# Reading an antibody interface on Cmr5

The antibody Fv studied here covers a patch of helices and an adjoining loop on Cmr5, a CRISPR type III-B/RAMP module-associated protein from Chloroflexota. This surface mixes nonpolar side chains with charged and amide groups.

Target sequence: MSRQRTLEQMRAAAAWECVSTVKGRSYEKEYRALVTGAPADIQSNGLGQTLAFWNAKGKPKSGGDNAHAQLLRHTQVWLCQRLGLAANRDILEWIAKEADTNGYRRATAEAIGFLGWLKRFAEAELKEPDTGGEQA

Starting binder: VH: QVQLVQSGAEVKKPGSSVKVSCKASGGTFINYYIHWVRQAPGQGLEYLGYILLFEGRANYNEKFKGRVTITADKSTSTAYMELSSLRSEDTAVYYCARIYNYYDPSASDYWGQGTMVTVSS VL: DVVMTQSPLSLPVTLGQPASISCRSSQSLQWYSPFNSLYWFQQRPGQSPRRLIYKTSDRDSGVPDRFSGSGSGTDFTLKISRVEAEDVGVYYCMQDYYAPLTFGQGTKLEIK

A model of the two together, with the target as the first chain:
Amino acid sequence: MSRQRTLEQMRAAAAWECVSTVKGRSYEKEYRALVTGAPADIQSNGLGQTLAFWNAKGKPKSGGDNAHAQLLRHTQVWLCQRLGLAANRDILEWIAKEADTNGYRRATAEAIGFLGWLKRFAEAELKEPDTGGEQA
Amino acid sequence: QVQLVQSGAEVKKPGSSVKVSCKASGGTFINYYIHWVRQAPGQGLEYLGYILLFEGRANYNEKFKGRVTITADKSTSTAYMELSSLRSEDTAVYYCARIYNYYDPSASDYWGQGTMVTVSS
Amino acid sequence: DVVMTQSPLSLPVTLGQPASISCRSSQSLQWYSPFNSLYWFQQRPGQSPRRLIYKTSDRDSGVPDRFSGSGSGTDFTLKISRVEAEDVGVYYCMQDYYAPLTFGQGTKLEIK
């Protein structure tokens, strides 16, 4: 009899889908570089500052996506699912207007857990950036 | 080629329950959101809730909380919507759909063919 | 719940003429992020709904370029530059920014 999926299985499944949507895109290498540093960026600068930075860099002139916008989208969808928000809810609005200390802490943990898997799959499946390694 | 096939029409008495199935085929089922939407005769679309097939976790429109139950069977790739304590105003066509892929917005939507549920004494 | 209000509810149009449908949300569907949460659906007589527009202005594959979406915040518009006979049906806006997802009342487009 099937049981509820573990949180780790759900993180891995979501991360795999995210990497699959990025593979072959023009921003593939930059996305890999960003996600490689993403868990550490959140640990060092906090969730809100990191997401706000991605949002600022992710504002394209056209309707197309870039690496920052996609990483923000992927992280936001995951967080909204875990927090019970609508999946397209602006996570930065939620952080600014609704999150209490426990909610923010939970969101931070959820982001780090998901991004750890995203990093693993990005490093396995996406092309290396031109800088030849880990980026900060 | 994602396809959603729903169970057949049902006629029910007030106070009973109905369970509509929605079988998904084609494509990958990881992170599939299956939404449930109904449409009373001559009226607009009304949202009931969703389930994520892989995870099995449902989310409900509060209007129907307590009467609607959305479940999934990953082994058969089938979602179910059960509505209890039926009333005449629950007479509607019930749709299952993948309205939006939140990780890839450009992916197409897919709708089931609809299931007519008629509640009459 | 976010209330989506469409106008007009009935839209008779002469073939070849433009049509415009308004959708207003009771709350802003945008704050800081570049992501938009507004959709337009078409339901032809006797059929399931079909998505036309996602992200406020992005057309789905196979949707003719005579359909365009625009708007931000609380005010959104679907335009048909030249109405054709196949455009007959009911059009719905939908938001998924706030749970639960909500639809407008629908706009019935008919040929005069």
């Amino acid at each position: 009899m099937s049981r509820q999926r573990t949180l780790e299985q759900m993180r891995a499944a979501a991360a795999w889908e995210c990497v699959s949507t990025v593979k072959g895109r023009s921003y593939e290498k930059e996305y890999r570089a960003l996600v490689t540093g993403a868990p550490a960026d959140i640990q060092s600068n906090g969730l809100g500052q990191t997401l706000a930075f991605w949002n600022a860099k992710g504002k394209p002139k056209s309707g197309g996506d870039n690496a920052h916008a996609q990483l923000l989208r992927h992280t936001q969808v995951w967080l909204c699912q875990r927090l019970g928000l609508a999946a397209n809810r602006d996570i930065l609005e939620w952080i600014a207007k609704e999150a209490d200390t426990n909610g923010y802490r939970r969101a931070t943990a959820e982001a780090i857990g998901f991004l750890g898997w995203l990093k693993r799959f990005a490093e396995a499946e996406l092309k290396e950036p031109d800088t030849g390694g880990e980026q900060a | 080629q994602v396809q959603l096939v729903q169970s057949g029409a049902e006629v029910k008495k007030p106070g009973s329950s109905v369970k509509v199935s929605c079988k998904a085929s084609g494509g990958t089922f990881i992170n599939y959101y299956i939404h449930w939407v109904r449409q009373a005769p001559g009226q607009g679309l009304e949202y009931l809730g969703y389930i994520l097939l892989f995870e099995g976790r449902a989310n409900y429109n509060e209007k129907f909380k307590g009467r609607v139950t959305i479940t999934a069977d990953k082994s058969t790739s089938t979602a179910y919507m059960e509505l209890s304590s039926l009333r005449s105003e629950d007479t509607a066509v019930y749709y299952c759909a993948r309205i939006y892929n939140y990780y890839d917005p450009s992916a197409s939507d897919y709708w089931g063919q609809g299931t007519m549920v008629t509640v009459s004494s | 719940d976010v209330v989506m209000t469409q106008s007009p509810l009935s839209l008779p149009v002469t073939l070849g003429q433009p049509a415009s449908i308004s959708c207003r949300s009771s709350q802003s569907l945008q704050w800081y992020s570049p992501f938009n949460s507004l959709y337009w659906f078409q339901q032809r007589p006797g059929q399931s709904p079909r998505r036309l527009i996602y992200k406020t202005s992005d057309r789905d594959s196979g949707v003719p370029d005579r359909f365009s979406g625009s708007g931000s915040g609380t005010d959104f518009t679907l335009k048909i530059s030249r109405v054709e006979a196949e455009d007959v049906g009911v059009y719905y806006c939908m938001q998924d920014y706030y749970a639960p997802l909500t639809f407008g009342q629908g706009t019935k487009l008919e040929i005069k």

Binder residues are marked HC (heavy chain) or LC (light chain), and unmarked residues belong to the target. Numbering runs sequentially along each chain. All structures and outcomes here are computed rather than measured, so real binding may differ. Each mutant is built on and compared with the current lead, initially the starting binder.

## 1. LC D96S

What does LC D96S do to predicted affinity? It lowers it, and the mutation is dropped. In CDR-L3, LC Asp96 rests against Asn88 in the target's loop and hydrogen-bonds to it. The shorter serine hardly reaches Asn88, and LC Tyr39 loses its bond there too, which probably loosens the hold on the loop.

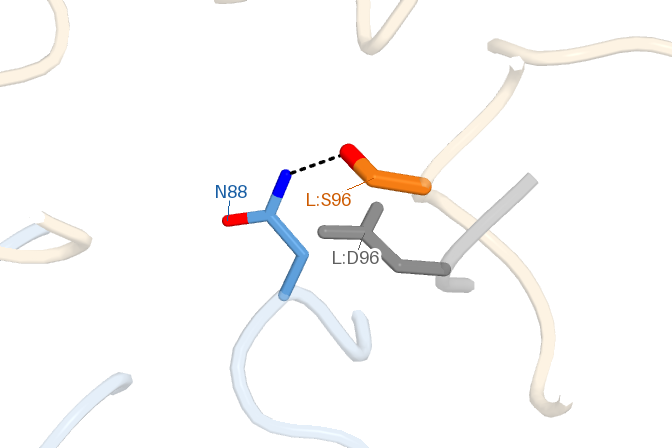
LC D96S beside Asn88, with the old side chain in gray, the new in orange and the target in blue. In every panel, a dashed line is a polar contact in that particular model; some don't hold up in repeat predictions, and the text doesn't count them.

## 2. HC Y103N

Imagine the current lead with only HC Y103N changed: how would affinity compare? It is predicted to be lower, so tyrosine stays. In CDR-H3, HC Tyr103 lies across Glu17, Cys18, His74 and Val77. Asparagine keeps only His74, and a new backbone hydrogen bond there apparently cannot replace the ring's broad packing.

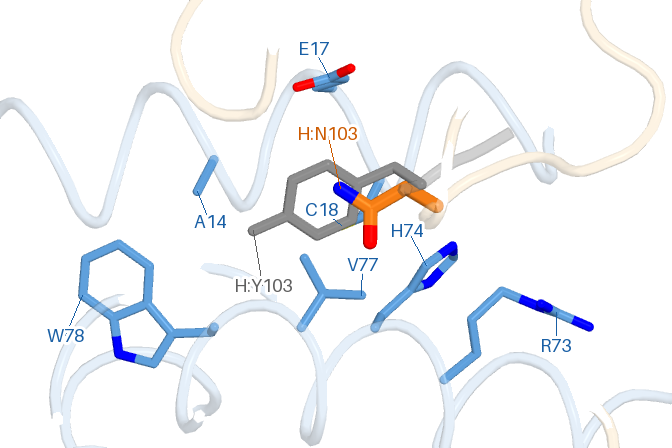
HC Y103N among Glu17, Cys18, His74 and Val77.

## 3. LC D96H

Is the LC D96H mutant predicted to bind more strongly? No, it appears comparable and is not kept. Histidine still sits against Asn88, now with a backbone hydrogen bond. Together with the serine result, this suggests that reaching Asn88 matters more than negative charge.

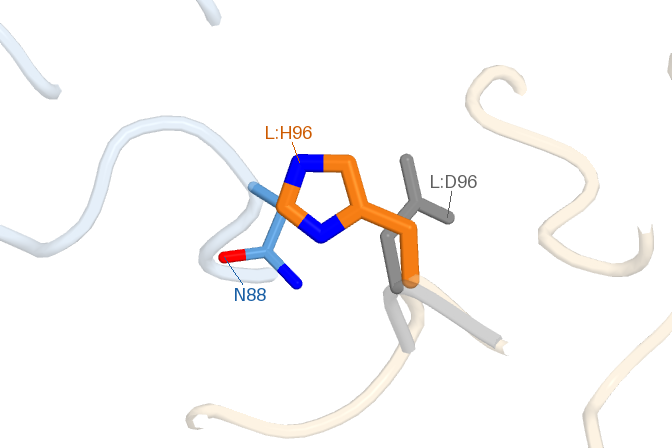
LC D96H beside Asn88, with the old binder overlaid on the new pose.

## 4. LC F35W

Does the modelled binder bind better with LC F35W? No, about the same, so phenylalanine remains. In CDR-L1, LC Phe35 touches Leu72, Arg73 and Gln76, whereas tryptophan meets only Arg73. The larger ring seems to offer nothing extra.

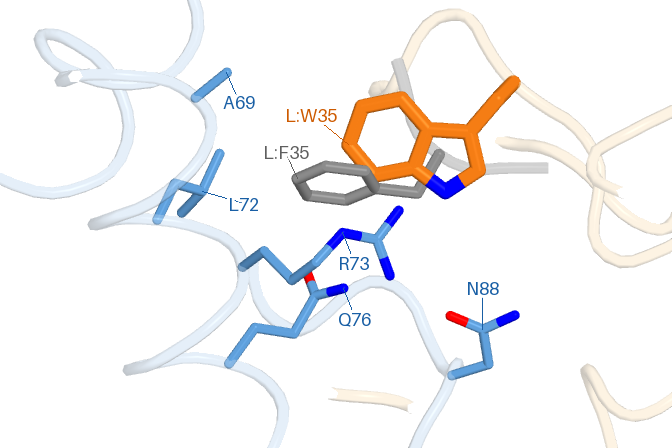
LC F35W near Leu72, Arg73 and Gln76.

## 5. HC Y102D and HC P105A

What do HC Y102D and HC P105A together do to predicted affinity? They lower it sharply and are discarded. In CDR-H3, HC Tyr102 covers Val77, Ala87 and Asn88, while HC Pro105 leans on Arg73. The mutant cannot be placed reliably on the target. Trading a ring for a charge, or losing proline's stiffness, could be responsible, but the effects cannot be separated.

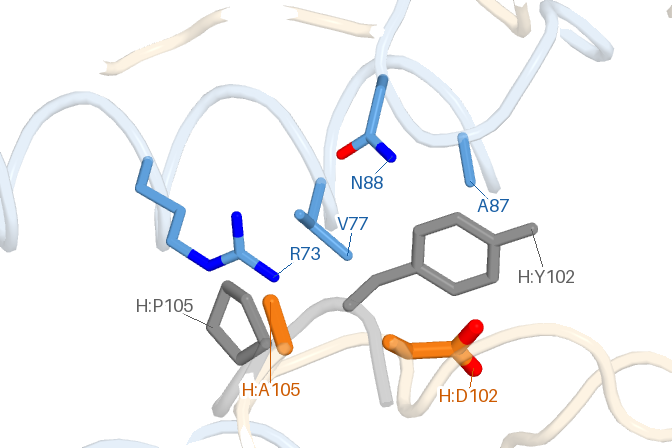
HC Y102D and HC P105A with Arg73, Val77, Ala87 and Asn88.

## 6. HC Y103H

Suppose the only change is HC Y103H: how does affinity compare? It is predicted to fall, and the current lead stands. Histidine touches the same residues as tyrosine, but HC Tyr33 loses Gln81 and HC Asn101 loses its hydrogen bond to Glu17. Since asparagine also fares worse, the larger tyrosine ring may fill this site better and support its neighbours.

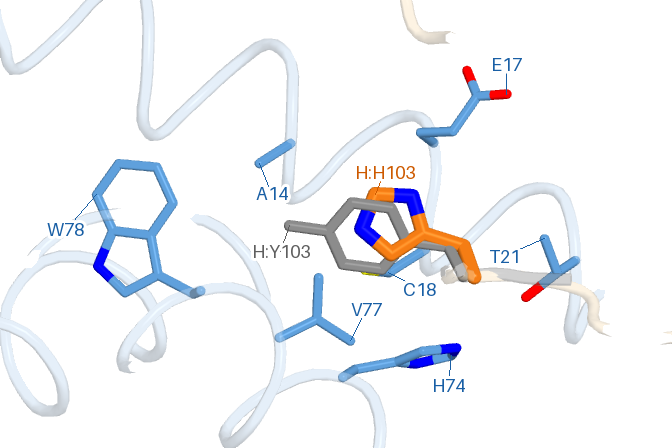
HC Y103H among Glu17, Cys18, His74 and Val77.

## 7. LC N36G

Is the LC N36G mutant predicted to bind more strongly? Yes, and it becomes the current lead. LC Asn36 in CDR-L1 has no lasting contact with the target. Glycine makes a backbone hydrogen bond to Asn88, and LC Phe35 now also reaches Ala69. Glycine permits unusual backbone angles, which may let CDR-L1 settle closer.

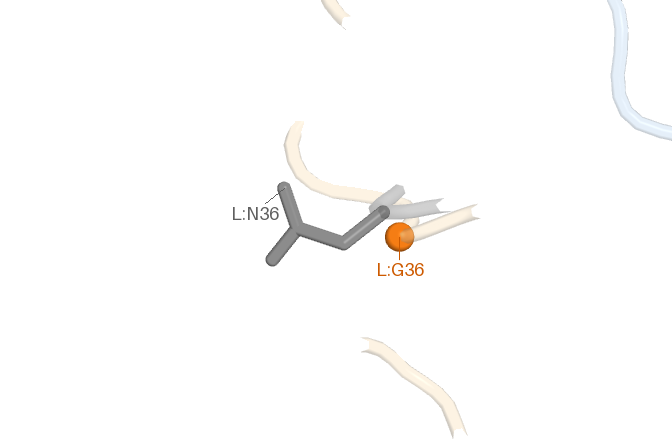
LC N36G, with no target residue near enough to draw.

## 8. HC L52Q

Is binding expected to be better with HC L52Q? No, worse, so leucine stays. HC Leu52 in CDR-H2 only grazes Gln81, and glutamine finds no stable partner. These local contacts explain little, although farther away LC Trp31 and LC Tyr32 lose some packing.

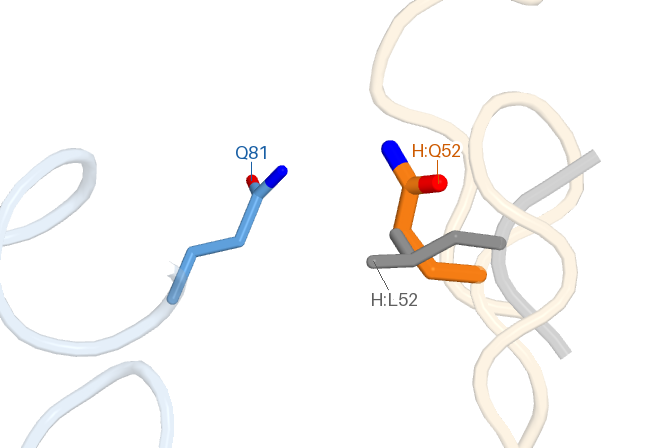
HC L52Q near Gln81.

## 9. HC E55M and LC F35E

What do HC E55M and LC F35E do to computed affinity? They reduce it, and neither is kept. In CDR-H2, methionine retains Met10 and adds Trp78 but gives up the salt bridge from HC Glu55 to Arg82. LC Glu35 trades the ring's packing for a salt bridge with Arg73. Either exchange could account for the loss.

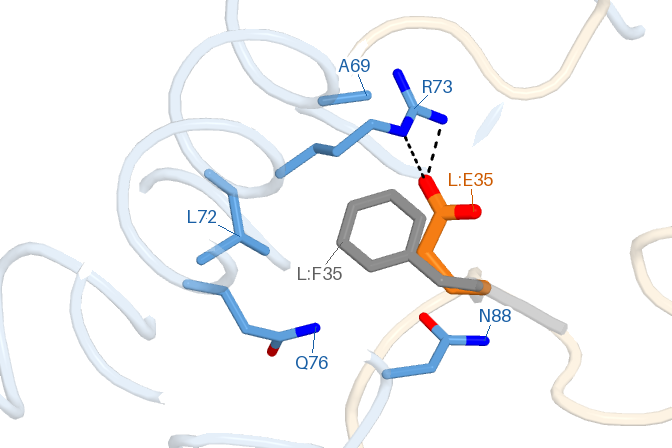
LC F35E near Ala69, Leu72, Arg73 and Gln76.

## 10. LC Y97D

Picture the current lead with LC Y97D alone: how would affinity compare? It is predicted to be far lower, so tyrosine remains. In CDR-L3, LC Tyr97 lies against Arg89 and Asp90 and hydrogen-bonds to Glu93. Aspartate merely brushes Asn88, and the binder shifts on the target. Losing the ring and bringing negative charge toward acidic Asp90 and Glu93 are both plausible causes.

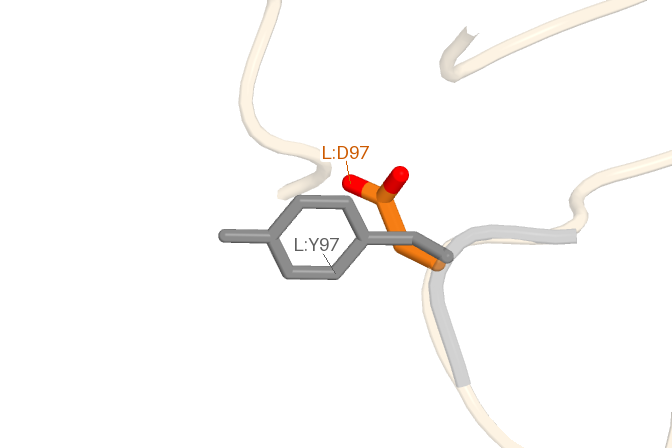
LC Y97D, with the old binder overlaid on the new pose and no target residue near enough to draw.

## 11. HC F54P

Is the HC F54P mutant predicted to bind more strongly? No, it looks comparable and is set aside. HC Phe54 in CDR-H2 contacts Arg5, Met10 and Ala13, while proline makes no persistent contact. This packing apparently contributes less than its extent suggests.

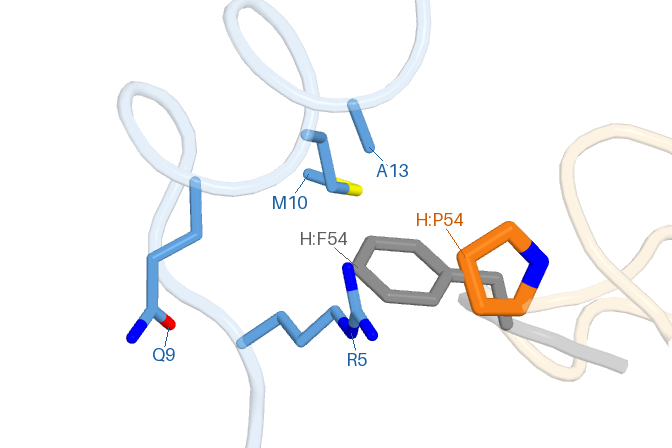
HC F54P near Arg5, Gln9, Met10 and Ala13.

## 12. LC D96G

Does the modelled binder bind better with LC D96G? No, worse, so aspartate stays. Glycine forms a backbone hydrogen bond to Asn88 but no longer packs there, and LC Trp31 loses Asp90, Leu92 and Glu93. Taken with serine and histidine, this suggests the position needs a side chain large enough to press against Asn88.

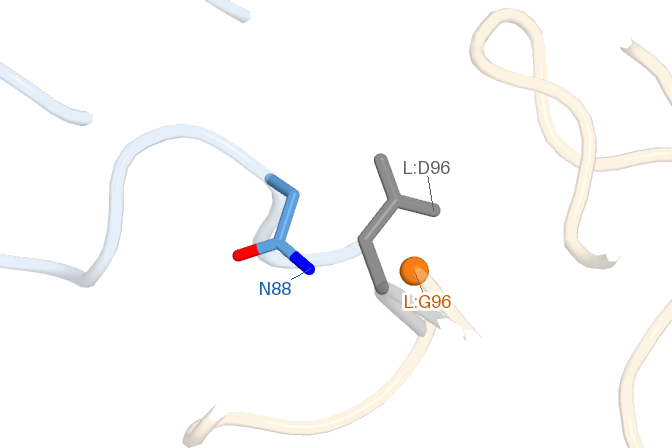
LC D96G beside Asn88, with the old binder overlaid on the new pose.

## 13. HC E55D and LC F35G

What do HC E55D and LC F35G do to predicted affinity? Nothing meaningful, and the current lead is unchanged. HC Asp55 keeps Met10 but loses the Arg82 salt bridge, and LC Gly35 gives up the ring's contacts. Either these interactions are dispensable, or something offsets their loss, perhaps a new hydrogen bond from LC Ser37 to the Asn88 backbone.

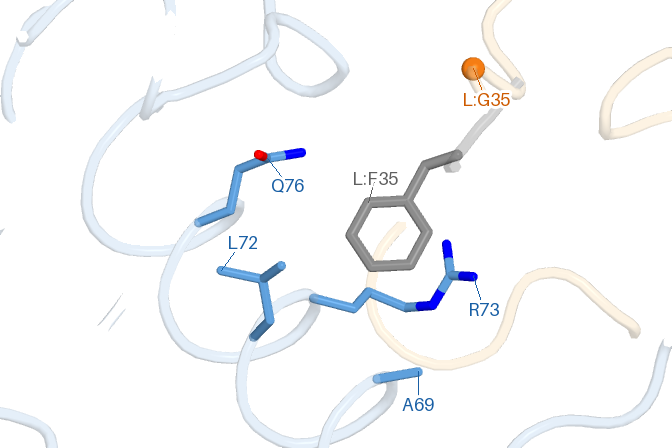
LC F35G near Ala69, Leu72, Arg73 and Gln76.

## 14. LC D58E

If LC D58E is the only difference, how does affinity compare? It is predicted to be roughly unchanged, and the mutation is left behind. Neither acid at this CDR-L2 position engages the target consistently, so the extra length probably has little to act on.

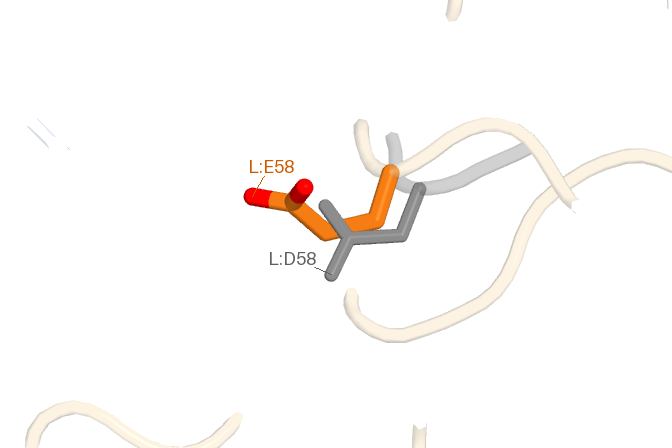
LC D58E, with no target residue close enough to show.

## 15. HC Y33W and LC Y32S

Is the mutant with HC Y33W and LC Y32S predicted to bind more strongly? Yes, and both mutations join LC N36G in the current lead. In CDR-H1, HC Tyr33's hydrogen bond to Gln81 gives way to tryptophan packing against Val77.

In CDR-L1, LC Ser32 loses tyrosine's packing with Asn55 and Leu92 but keeps the backbone bond to Asp90. It adds backbone bonds to Asn55 and Lys59 and a further hydrogen bond to Asp90. A larger ring may suit the nonpolar valine and a small hydroxyl the polar site, but neither mutation is tested alone.

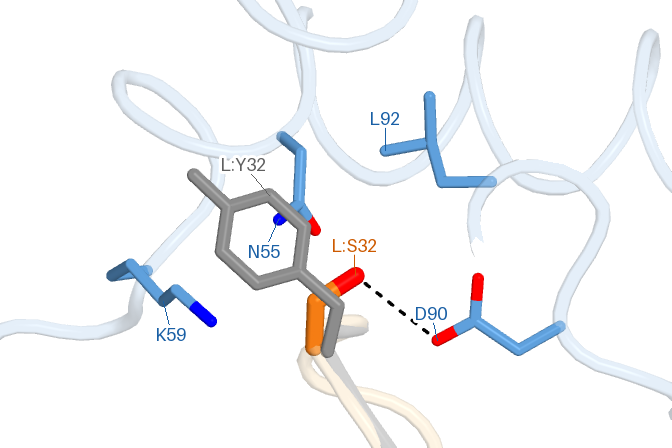
LC Y32S among Asn55, Lys59, Asp90 and Leu92.

## 16. HC L52D

Is binding expected to be better with HC L52D? No, worse, and the mutation is dropped. Aspartate turns leucine's faint contact with Gln81 into a hydrogen bond, yet HC Trp33 loses Val77 and HC Phe54 loses Arg5. Glutamine also fares worse here, so nonpolar leucine may help position the surrounding loops.

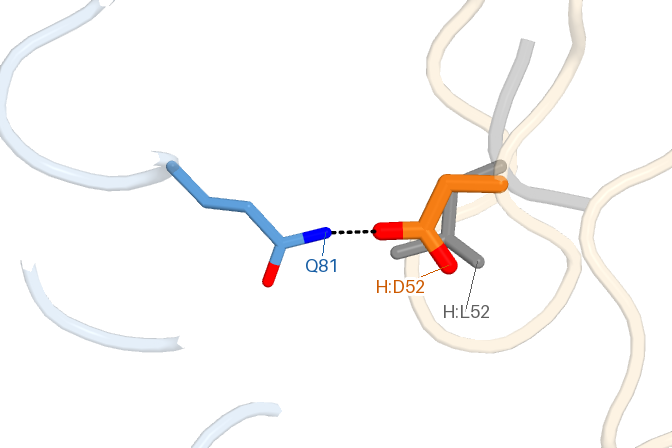
HC L52D beside Gln81.

## 17. LC A99L

What does LC A99L do to predicted affinity? It raises it, and the mutation is carried forward. In CDR-L3, LC Ala99 scarcely reaches Ala86, whereas leucine nestles against Leu85 and Ala86. HC Trp33 also gains Ala87. Covering this nonpolar stretch likely outweighs the hydrogen bond lost between LC Ser32 and Asp90.

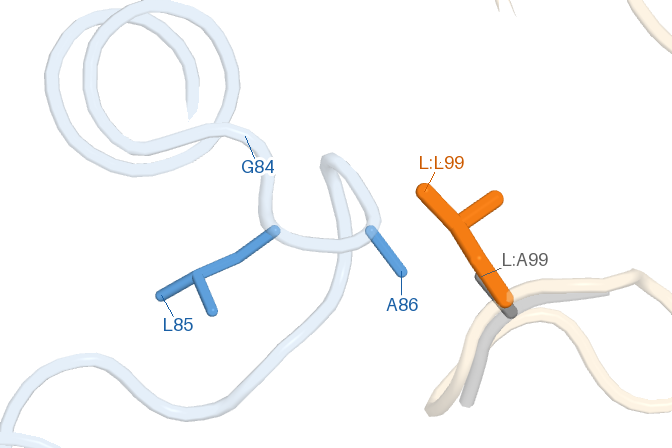
LC A99L beside Gly84, Leu85 and Ala86.

## The resulting design

The best design overall combines HC Y33W with LC Y32S, LC N36G and LC A99L. It is predicted to bind far better than the starting binder, and its interface is modelled with confidence.

Final binder: VH: QVQLVQSGAEVKKPGSSVKVSCKASGGTFINYWIHWVRQAPGQGLEYLGYILLFEGRANYNEKFKGRVTITADKSTSTAYMELSSLRSEDTAVYYCARIYNYYDPSASDYWGQGTMVTVSS VL: DVVMTQSPLSLPVTLGQPASISCRSSQSLQWSSPFGSLYWFQQRPGQSPRRLIYKTSDRDSGVPDRFSGSGSGTDFTLKISRVEAEDVGVYYCMQDYYLPLTFGQGTKLEIK

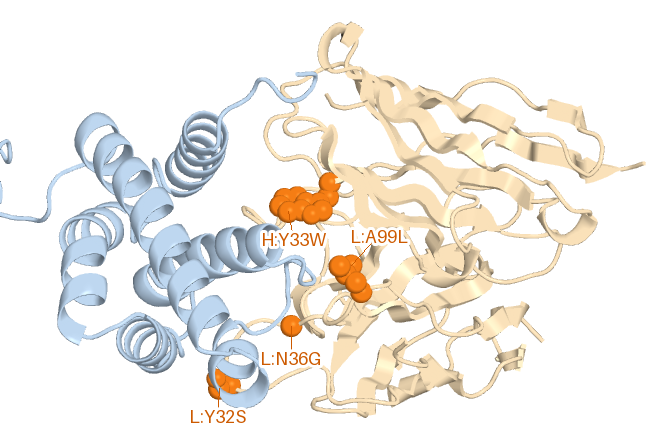
The final complex, with the target in pale blue, the binder in pale orange and the mutated side chains as orange spheres.

## What Cmr5 wants from a binder

The predictions favor a close fit from Leu85 through Glu93. That means nonpolar LC Leu99 against Leu85 and Ala86, LC Gly36 with its backbone bond to Asn88, aspartate or histidine at LC position 96 to pack against Asn88, and aromatic LC Tyr97 beside Arg89, Asp90 and Glu93.

Around Val77, they favor large aromatic side chains. The evidence is clearest for HC Tyr103. HC Tyr102 is tested only together with HC Pro105, and HC Trp33 only with the small, polar LC Ser32, so those pairs are best kept intact. By contrast, the ring of HC Phe54 appears replaceable, as may be that of LC Phe35.

The predictions argue against aspartate at LC position 97, very small residues at LC position 96, smaller replacements for HC Tyr103 and polar replacements for HC Leu52. A new hydrogen bond or salt bridge is no guarantee of a predicted gain when packing is lost along with it.